Mutating a minibinder against DNA polymerase III subunit delta

The target is the delta subunit of DNA polymerase III from Gemmiger, or possibly one domain of it. The binding site spans helices and adjoining loops, with nonpolar patches set among charged side chains.

Target sequence: MTADMIQQLGTVTLDADTFEMVELVVSGRIEQAQKRLKTLLELQNDPIMITGALIGNYLDLYRVLQGRRSRRSLADVAKDFGYGGKWSYRLGKTEKTASRFKRHQLEQCLCILQKLDLDLKGSKLDADLLMQKALCELALAGRSSC

Starting binder sequence: SEEFEEIFLSLYRNLQRLLKRRGDKDSDFAKRAENLLSTFEDNDDDDIEKLLRRLLKIIDEVQDES

Predicted starting complex, target first:
């Protein structure tokens, strides 16, 4: 097994774990989402990489929501944004979840994650606290009625 | 809900641990957080989401001043 194959398998696992974490957040099961985050950190996953995967998940939600509002198919969305050959699995699971959001809620979530990314790269604060805070903010953003 | 209450307490404890490590255990941030904890403990009818948002704001301000 090459180093590249091991890294690819690790990336797939992280993507699946963060996808599940987002589903827990959106469904209001925040303690379980926080527990998943703690497990990822205890397994020594890089907080910056976890954040990148979270950004990817919320970008998927945003792109699918915008596609629905513009009456574009998932295939069109995948082509427009350069998704790879497994886009149907990734975007198909995302579509139902995206319908639960308003555009401004997802924009707020992306801002939260962008700030988290910057803070992790430039901050001396505990990554655990920053990420715990961000997950909570993501949960609250999904509950906003504005 | 009970989940937001547990998250509030977890965030509170982690914030106070951070402030202690920075030498800020007697800071305005620590006092503001303690006031939120007192409100949480004294009044179960308070909106936990409101308290949580206020705690998150304190953490954000601590981060921005680092």
């Amino acid at each position: 097994m090459t180093a590249d194959m091991i890294q690819q398998l690790g990336t797939v696992t992280l993507d699946a774990d963060t996808f599940e974490m987002v589903e827990l957040v959106v469904s209001g099961r925040i303690e379980q989402a926080q527990k998943r985050l703690k497990t990822l950190l205890e397994l020594q996953n890089d907080p910056i990489m976890i954040t990148g995967a979270l950004i990817g998940n919320y970008l998927d939600l945003y792109r699918v929501l915008q596609g629905r509002r513009s009456r574009r198919s998932l295939a069109d969305v995948a082509k427009d944004f350069g998704y790879g050959g497994k886009w149907s699995y990734r975007l198909g699971k995302t579509e139902k979840t995206a319908s639960r959001f308003k555009r401004h809620q997802l924009e707020q979530c992306l801002c939260i994650l962008q700030k988290l990314d910057l803070d992790l790269k430039g901050s001396k604060l505990d990554a655990d606290l920053l990420m715990q805070k961000a997950l909570c903010e993501l949960a609250l953003a999904g509950r906003s009625s504005c | 809900s009970e989940e937001f209450e547990e998250i509030f307490l977890s965030l509170y404890r982690n914030l106070q641990r951070l402030l202690k490590r920075r030498g800020d255990k007697d800071s305005d941030f620590a006092k503001r957080a303690e006031n939120l904890l007192s409100t949480f403990e004294d009044n179960d009818d308070d909106d936990i989401e409101k308290l949580l948002r206020r705690l998150l704001k304190i953490i954000d301000e601590v981060q921005d001043e680092s």

The binder has 66 residues and meets the target through its first and third helices. Every structure here is computed, and every binding outcome is inferred from those models without measurement. Each variant mutates the working design, meaning the best binder so far, which is initially the starting sequence.

1. Suppose p.Arg21Tyr is present. Would the design become a poorer binder? Yes, a far poorer one is predicted. Arg21, on binder helix 1, forms a salt bridge with target Asp126, whereas the uncharged tyrosine finds no lasting partner. The bridge from binder Asp60 to target Lys115 also disappears. Lost charge pairing is the likely cause, and Arg21 stays.

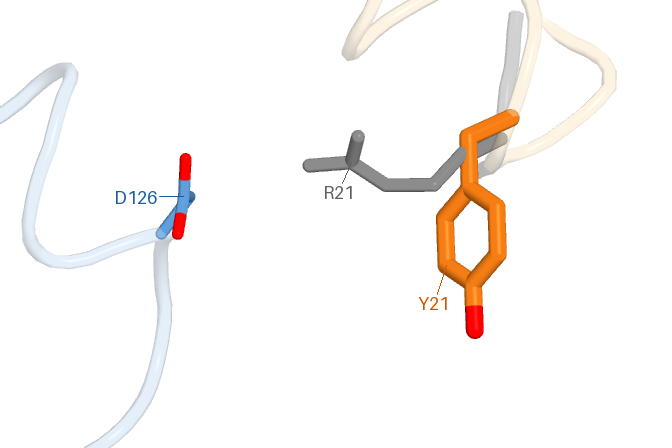
The p.Arg21Tyr mutation beside target Asp126, with the old side chain gray, the new one orange and the target blue. These views use one predicted model apiece and draw its polar contacts as dashes; the discussion ignores those that don't recur across predictions.

2. Would you expect p.Phe4Ile to destabilise the complex? Yes, it is predicted to be greatly destabilised. Phe4, early in helix 1, rests against target Ile30, Leu140 and Arg143. Isoleucine only grazes that arginine, and binder Glu3 loses its hydrogen bond to the backbone of target Ile30. A nonpolar side chain apparently also needs reach and breadth here, so Phe4 stays.

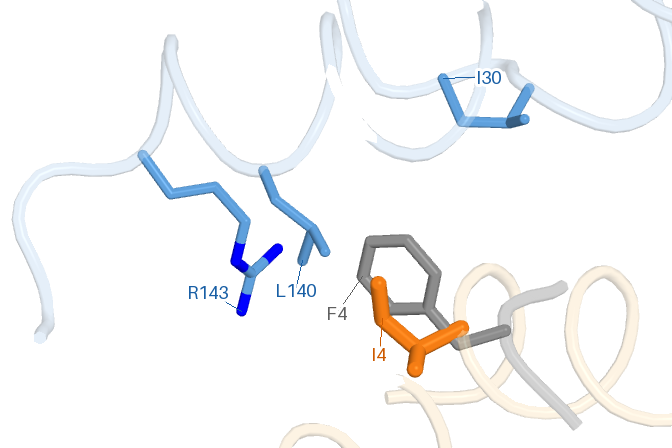
The p.Phe4Ile mutation with target Ile30, Leu140 and Arg143.

3. How would p.Leu18Phe change engagement with the target? It strengthens predicted engagement. Leu18, on helix 1, reaches only target Leu129, while phenylalanine also lies along the target loop at Lys124, Leu125 and Asp126. Covering this loop with a broad ring probably explains the gain, despite some lost packing elsewhere. Phe18 enters the working design.

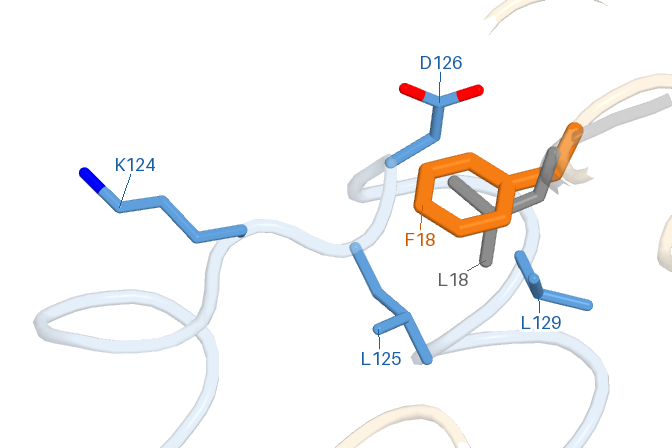
The p.Leu18Phe mutation with target Lys124, Leu125, Asp126 and Leu129.

4. Does p.Arg53Val sacrifice binding strength? No, predicted strength is preserved. Arg53, on helix 3, leans on target Leu140 without forming a salt bridge. Valine scarcely reaches that leucine, while binder Leu52 regains contact with target Cys136. The arginine seems dispensable, but a tie leaves the working design unchanged.

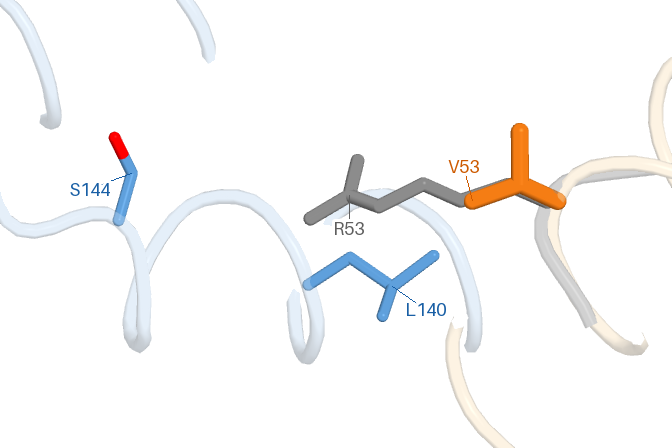
The p.Arg53Val mutation with target Leu140 and Ser144.

5. Suppose p.Glu6Asn and p.Ile59Gln are both present. Would the binder be poorer? Yes, far poorer in the prediction. On helix 1, Asn6 replaces a like-charge encounter with target Glu31 by a hydrogen bond. On helix 3, Gln59 keeps isoleucine's contact with target Lys133, adds target Leu125 and Leu129, and hydrogen bonds to the latter's backbone. These apparent gains do not explain the result. Burying a polar amide among leucines may be costly, as may binder Phe18 losing target Asp126, but neither mutation is isolated. Both are dropped.

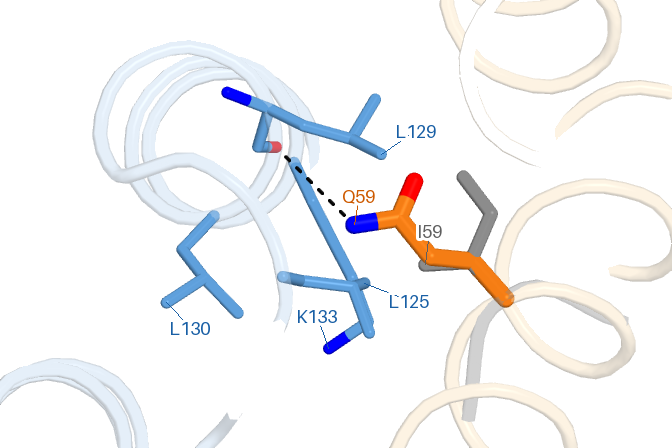
The p.Ile59Gln mutation with target Leu125, Leu129, Leu130 and Lys133.

6. Would you expect p.Phe4Tyr to destabilise the complex? No, modelled stability stays about the same. In the working design, Phe4 touches target Leu140 and Arg143; tyrosine keeps the arginine and trades the leucine for target Ile30. Set beside the isoleucine result, this suggests that the aromatic ring is what matters. Phe4 remains.

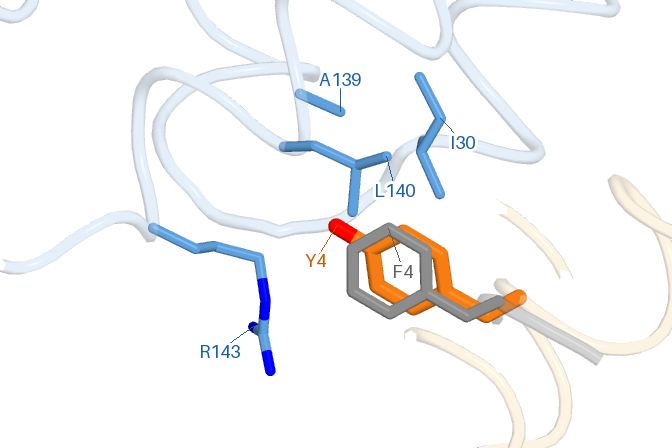
The p.Phe4Tyr mutation with target Ile30, Ala139, Leu140 and Arg143.

7. How would p.Phe4Gln with p.Arg21Asn change engagement? The pair sharply weakens predicted engagement. Gln4 gives up target Leu140 and only brushes target Arg143, while the short, neutral Asn21 loses the salt bridge to target Asp126. Both positions are sensitive when mutated alone, so both may contribute. Neither mutation is kept.

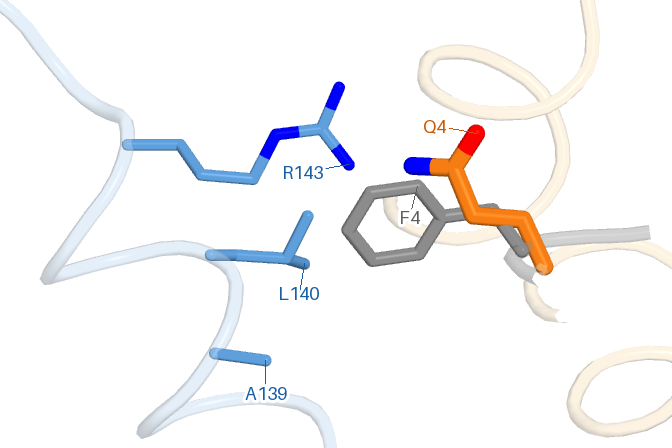
The p.Phe4Gln mutation with target Ala139, Leu140 and Arg143.

8. Does p.Glu49Ala sacrifice binding strength? No, computed strength holds. Glu49, on helix 3, lies against target Leu140 and forms a salt bridge with target Arg143; alanine hardly reaches either. This bridge may be worth little because water competes well for charges, or binder Leu52 may compensate by meeting target Cys136. Glu49 stays.

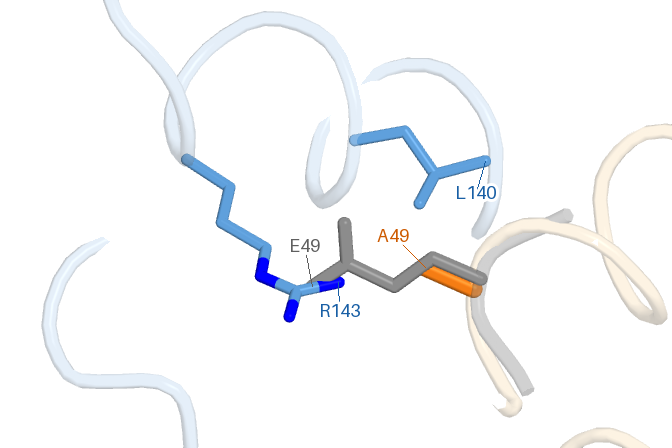
The p.Glu49Ala mutation with target Leu140 and Arg143.

9. Suppose the binder carries p.Leu56Phe. Would it become poorer? No, it is predicted to be about as good as before. Leu56, on helix 3, sits against target Lys133, Cys136 and Glu137. The ring keeps these and adds target Leu140, so there seems to be room for bulk but no reward for it. The mutation is not adopted.

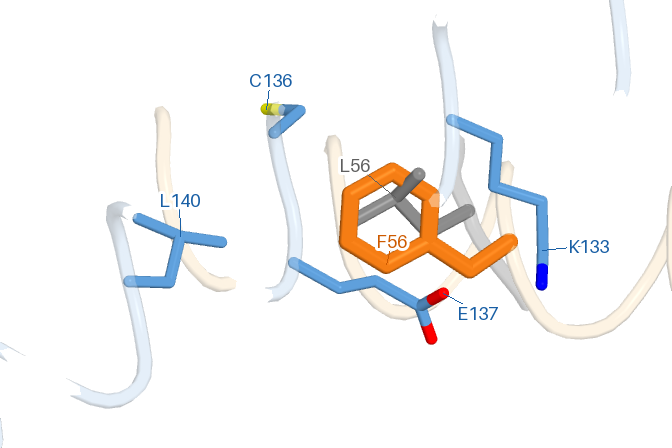
The p.Leu56Phe mutation with target Lys133, Cys136, Glu137 and Leu140.

10. Would you expect p.Asn14Thr with p.Leu56Ile to destabilise the complex? No, it is predicted to be stabilised. On helix 1, Thr14 gives up asparagine's hydrogen bond to target Gln132, keeps target Leu129 and adds target Asp128. Ile56 has the same partners as leucine. Meanwhile, binder Leu11 gains target Lys133 and Cys136, and binder Phe4 gains target Ala139. The helices may seat more snugly, though neither mutation can be credited alone. Both join the working design.

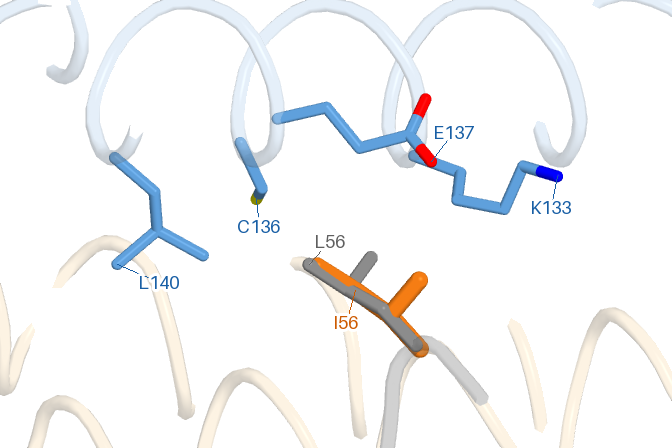
The p.Leu56Ile mutation with target Lys133, Cys136, Glu137 and Leu140.

11. How would p.Phe4Trp with p.Ser66Thr change engagement? Predicted engagement is essentially unchanged. Tryptophan covers target Ala139, Leu140 and Arg143 as phenylalanine does, consistent with an aromatic preference. At the binder's tail, Thr66 settles against target Lys124, which serine only skims, without evident benefit. Neither is carried forward.

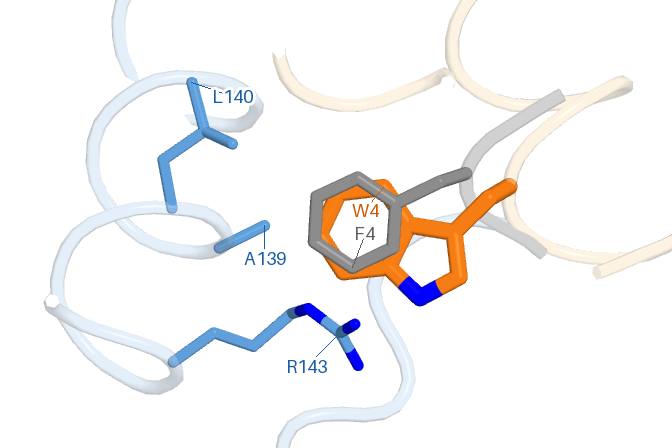
The p.Phe4Trp mutation with target Ala139, Leu140 and Arg143.

12. Do p.Thr39Ile and p.Asp60Asn sacrifice binding strength? No, modelled strength is preserved. Position 39, on helix 2, has no persistent target contact either way. On helix 3, Asn60 turns a salt bridge with target Lys133 into a hydrogen bond, but also removes a negative charge near target Glu137. Lost attraction and relieved repulsion may cancel. The working design stands.

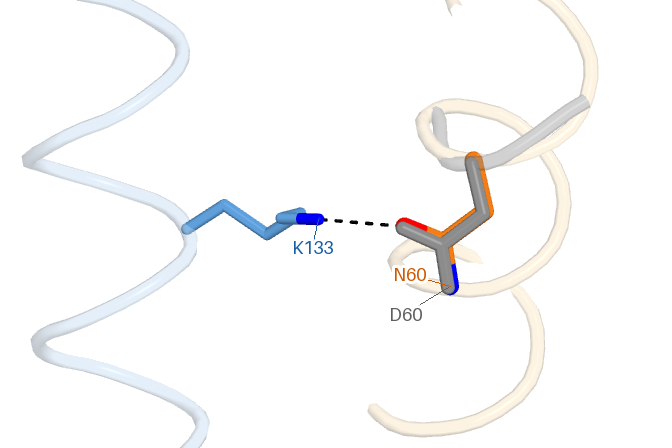
The p.Asp60Asn mutation with target Lys133.

13. Suppose p.Phe18Tyr and p.Glu49Met are present. Would the binder be poorer? No, it is expected to be about as good. Tyr18 retains the ring's contacts with target Leu125, Asp126 and Leu129. Met49 still touches target Leu140 and Arg143 but forms no salt bridge, which again looks optional. Neither mutation is retained.

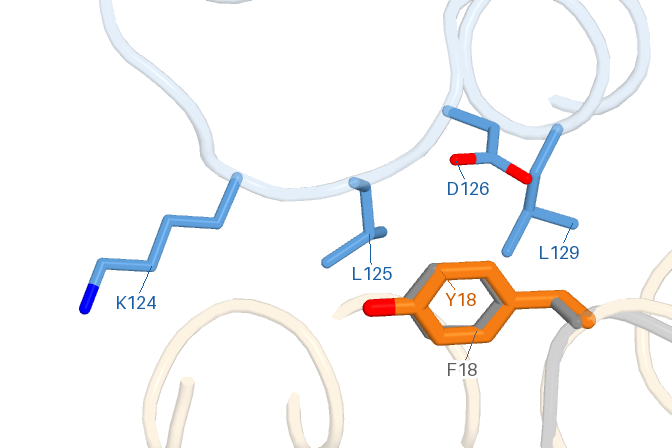
The p.Phe18Tyr mutation with target Lys124, Leu125, Asp126 and Leu129.

14. Would you expect p.Glu3His with p.Glu49Val to destabilise the complex? No, predicted stability is much the same. His3, on helix 1, loses glutamate's hydrogen bonds to the backbone of target Ile30 and Glu31. Val49 loses the bridge to target Arg143 and most of its packing. These contacts may be minor, or offset by a new bridge from binder Arg21 to target Asp128. Both glutamates stay.

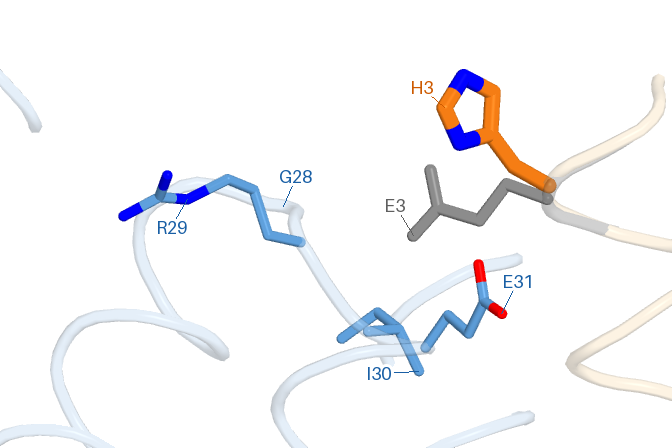
The p.Glu3His mutation with target Gly28, Arg29, Ile30 and Glu31.

15. How would p.Phe4Trp with p.Ile56Val change engagement? The pair leaves computed engagement about level. Trp4 again matches phenylalanine's partners, while the smaller Val56 keeps target Lys133 and Glu137 but loses target Cys136. Position 56 appears to accept several nonpolar sizes, although tryptophan could mask a small cost. The working design is unchanged.

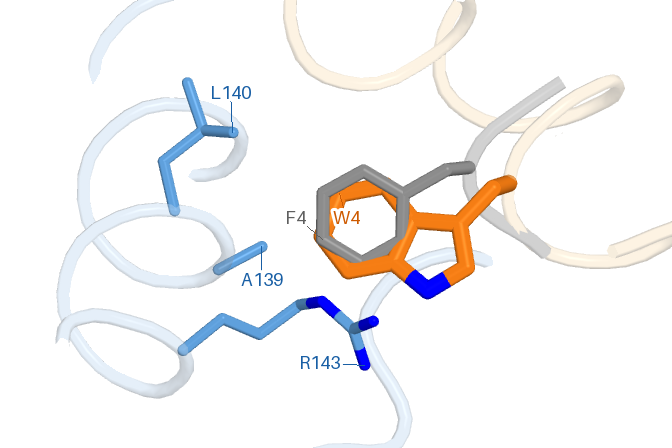
The p.Phe4Trp mutation with target Ala139, Leu140 and Arg143.

16. Does p.Ile7Ala sacrifice binding strength? No, predicted strength is maintained. Ile7, on helix 1, touches target Ile30, Glu31, Gln34 and Cys136, and alanine keeps only the first. New contacts, including a hydrogen bond from binder Gln63 to target Lys115, may compensate. A well-connected residue is not necessarily essential, though Ile7 remains.

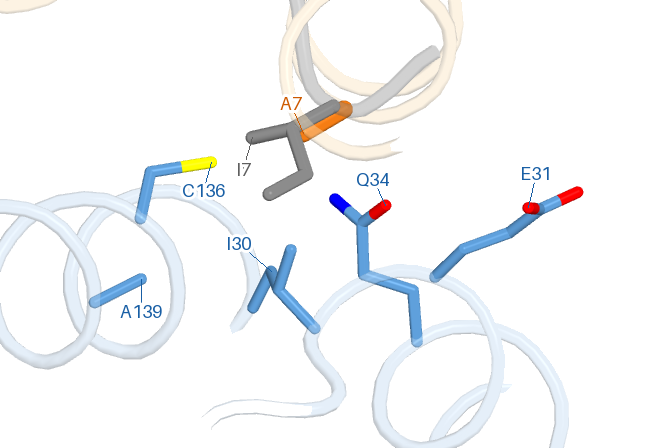
The p.Ile7Ala mutation with target Ile30, Glu31, Gln34, Cys136 and Ala139.

17. Suppose p.Arg53Lys is present. Would the binder become poorer? No, it is modelled as about equally good. Lysine lies against target Leu140 just as arginine does, offering a similar long, positively charged side chain. Since valine also serves, this position seems undemanding. Arg53 stays.

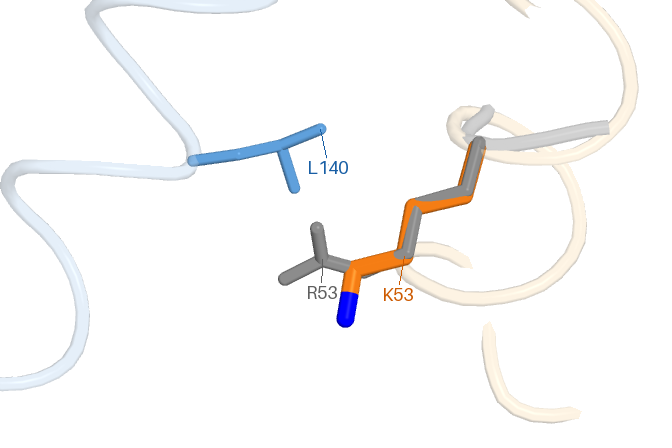
The p.Arg53Lys mutation with target Leu140.

18. Would you expect p.Ile7Ala with p.Thr14Val to destabilise the complex? No, predicted stability stays about the same. Ala7 again keeps only target Ile30. Val14 resembles threonine in shape and likewise meets target Asp128 and Leu129, suggesting that the hydroxyl is unnecessary. Neither mutation is adopted.

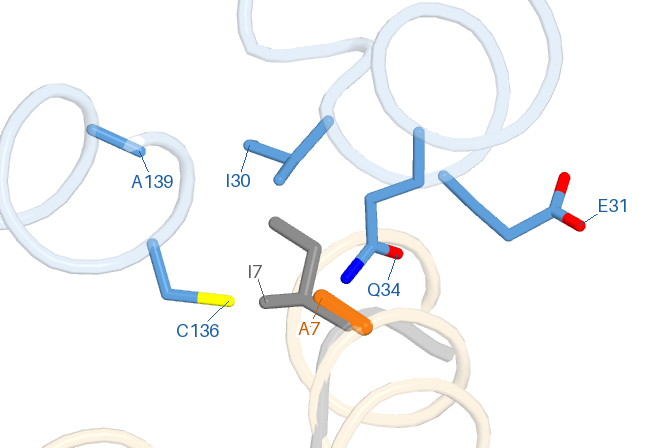
The p.Ile7Ala mutation with target Ile30, Glu31, Gln34, Cys136 and Ala139.

The best design overall comes from variant 10 and carries p.Asn14Thr, p.Leu18Phe and p.Leu56Ile. It is predicted to bind far better than the starting design, and its interface is modelled with confidence.

Final binder sequence: SEEFEEIFLSLYRTLQRFLKRRGDKDSDFAKRAENLLSTFEDNDDDDIEKLLRRLIKIIDEVQDES

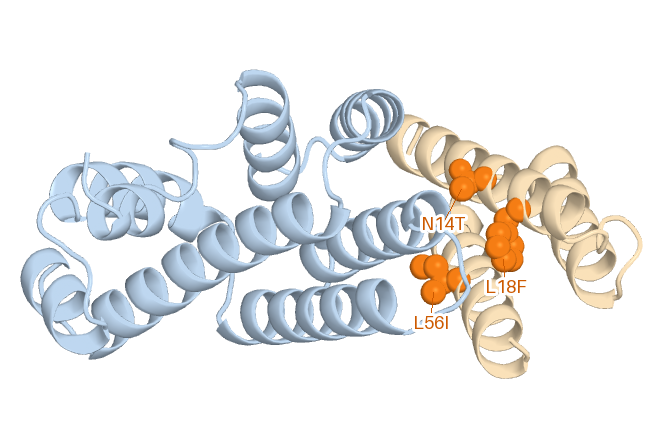
The final complex, with the target pale blue, the binder pale orange and side chains that differ from the start as orange spheres.

The predictions favor a binder whose first helix presents well-separated aromatic rings and a positive charge. Position 4 suits phenylalanine, tyrosine or tryptophan near target Arg143. Position 18 suits phenylalanine, and apparently tyrosine, against target Leu125, Asp126 and Leu129. Position 21 suits arginine, paired with target Asp126.

Between the rings, the models favor a compact, branched side chain at binder position 14, threonine or apparently valine, together with a nonpolar residue at 56 on the third helix, though the gain appears only for Thr14 and Ile56 introduced jointly. Binder positions 7, 49 and 53 tolerate smaller side chains, and positions 3 and 60 tolerate losing their negative charge in the pairs tried.

The predictions argue against replacing the ring at binder position 4 with a smaller, nonaromatic side chain, and against neutralising position 21. They also disfavor Asn6 combined with Gln59, so keeping position 59 nonpolar is a reasonable precaution, even when a polar replacement offers an extra hydrogen bond.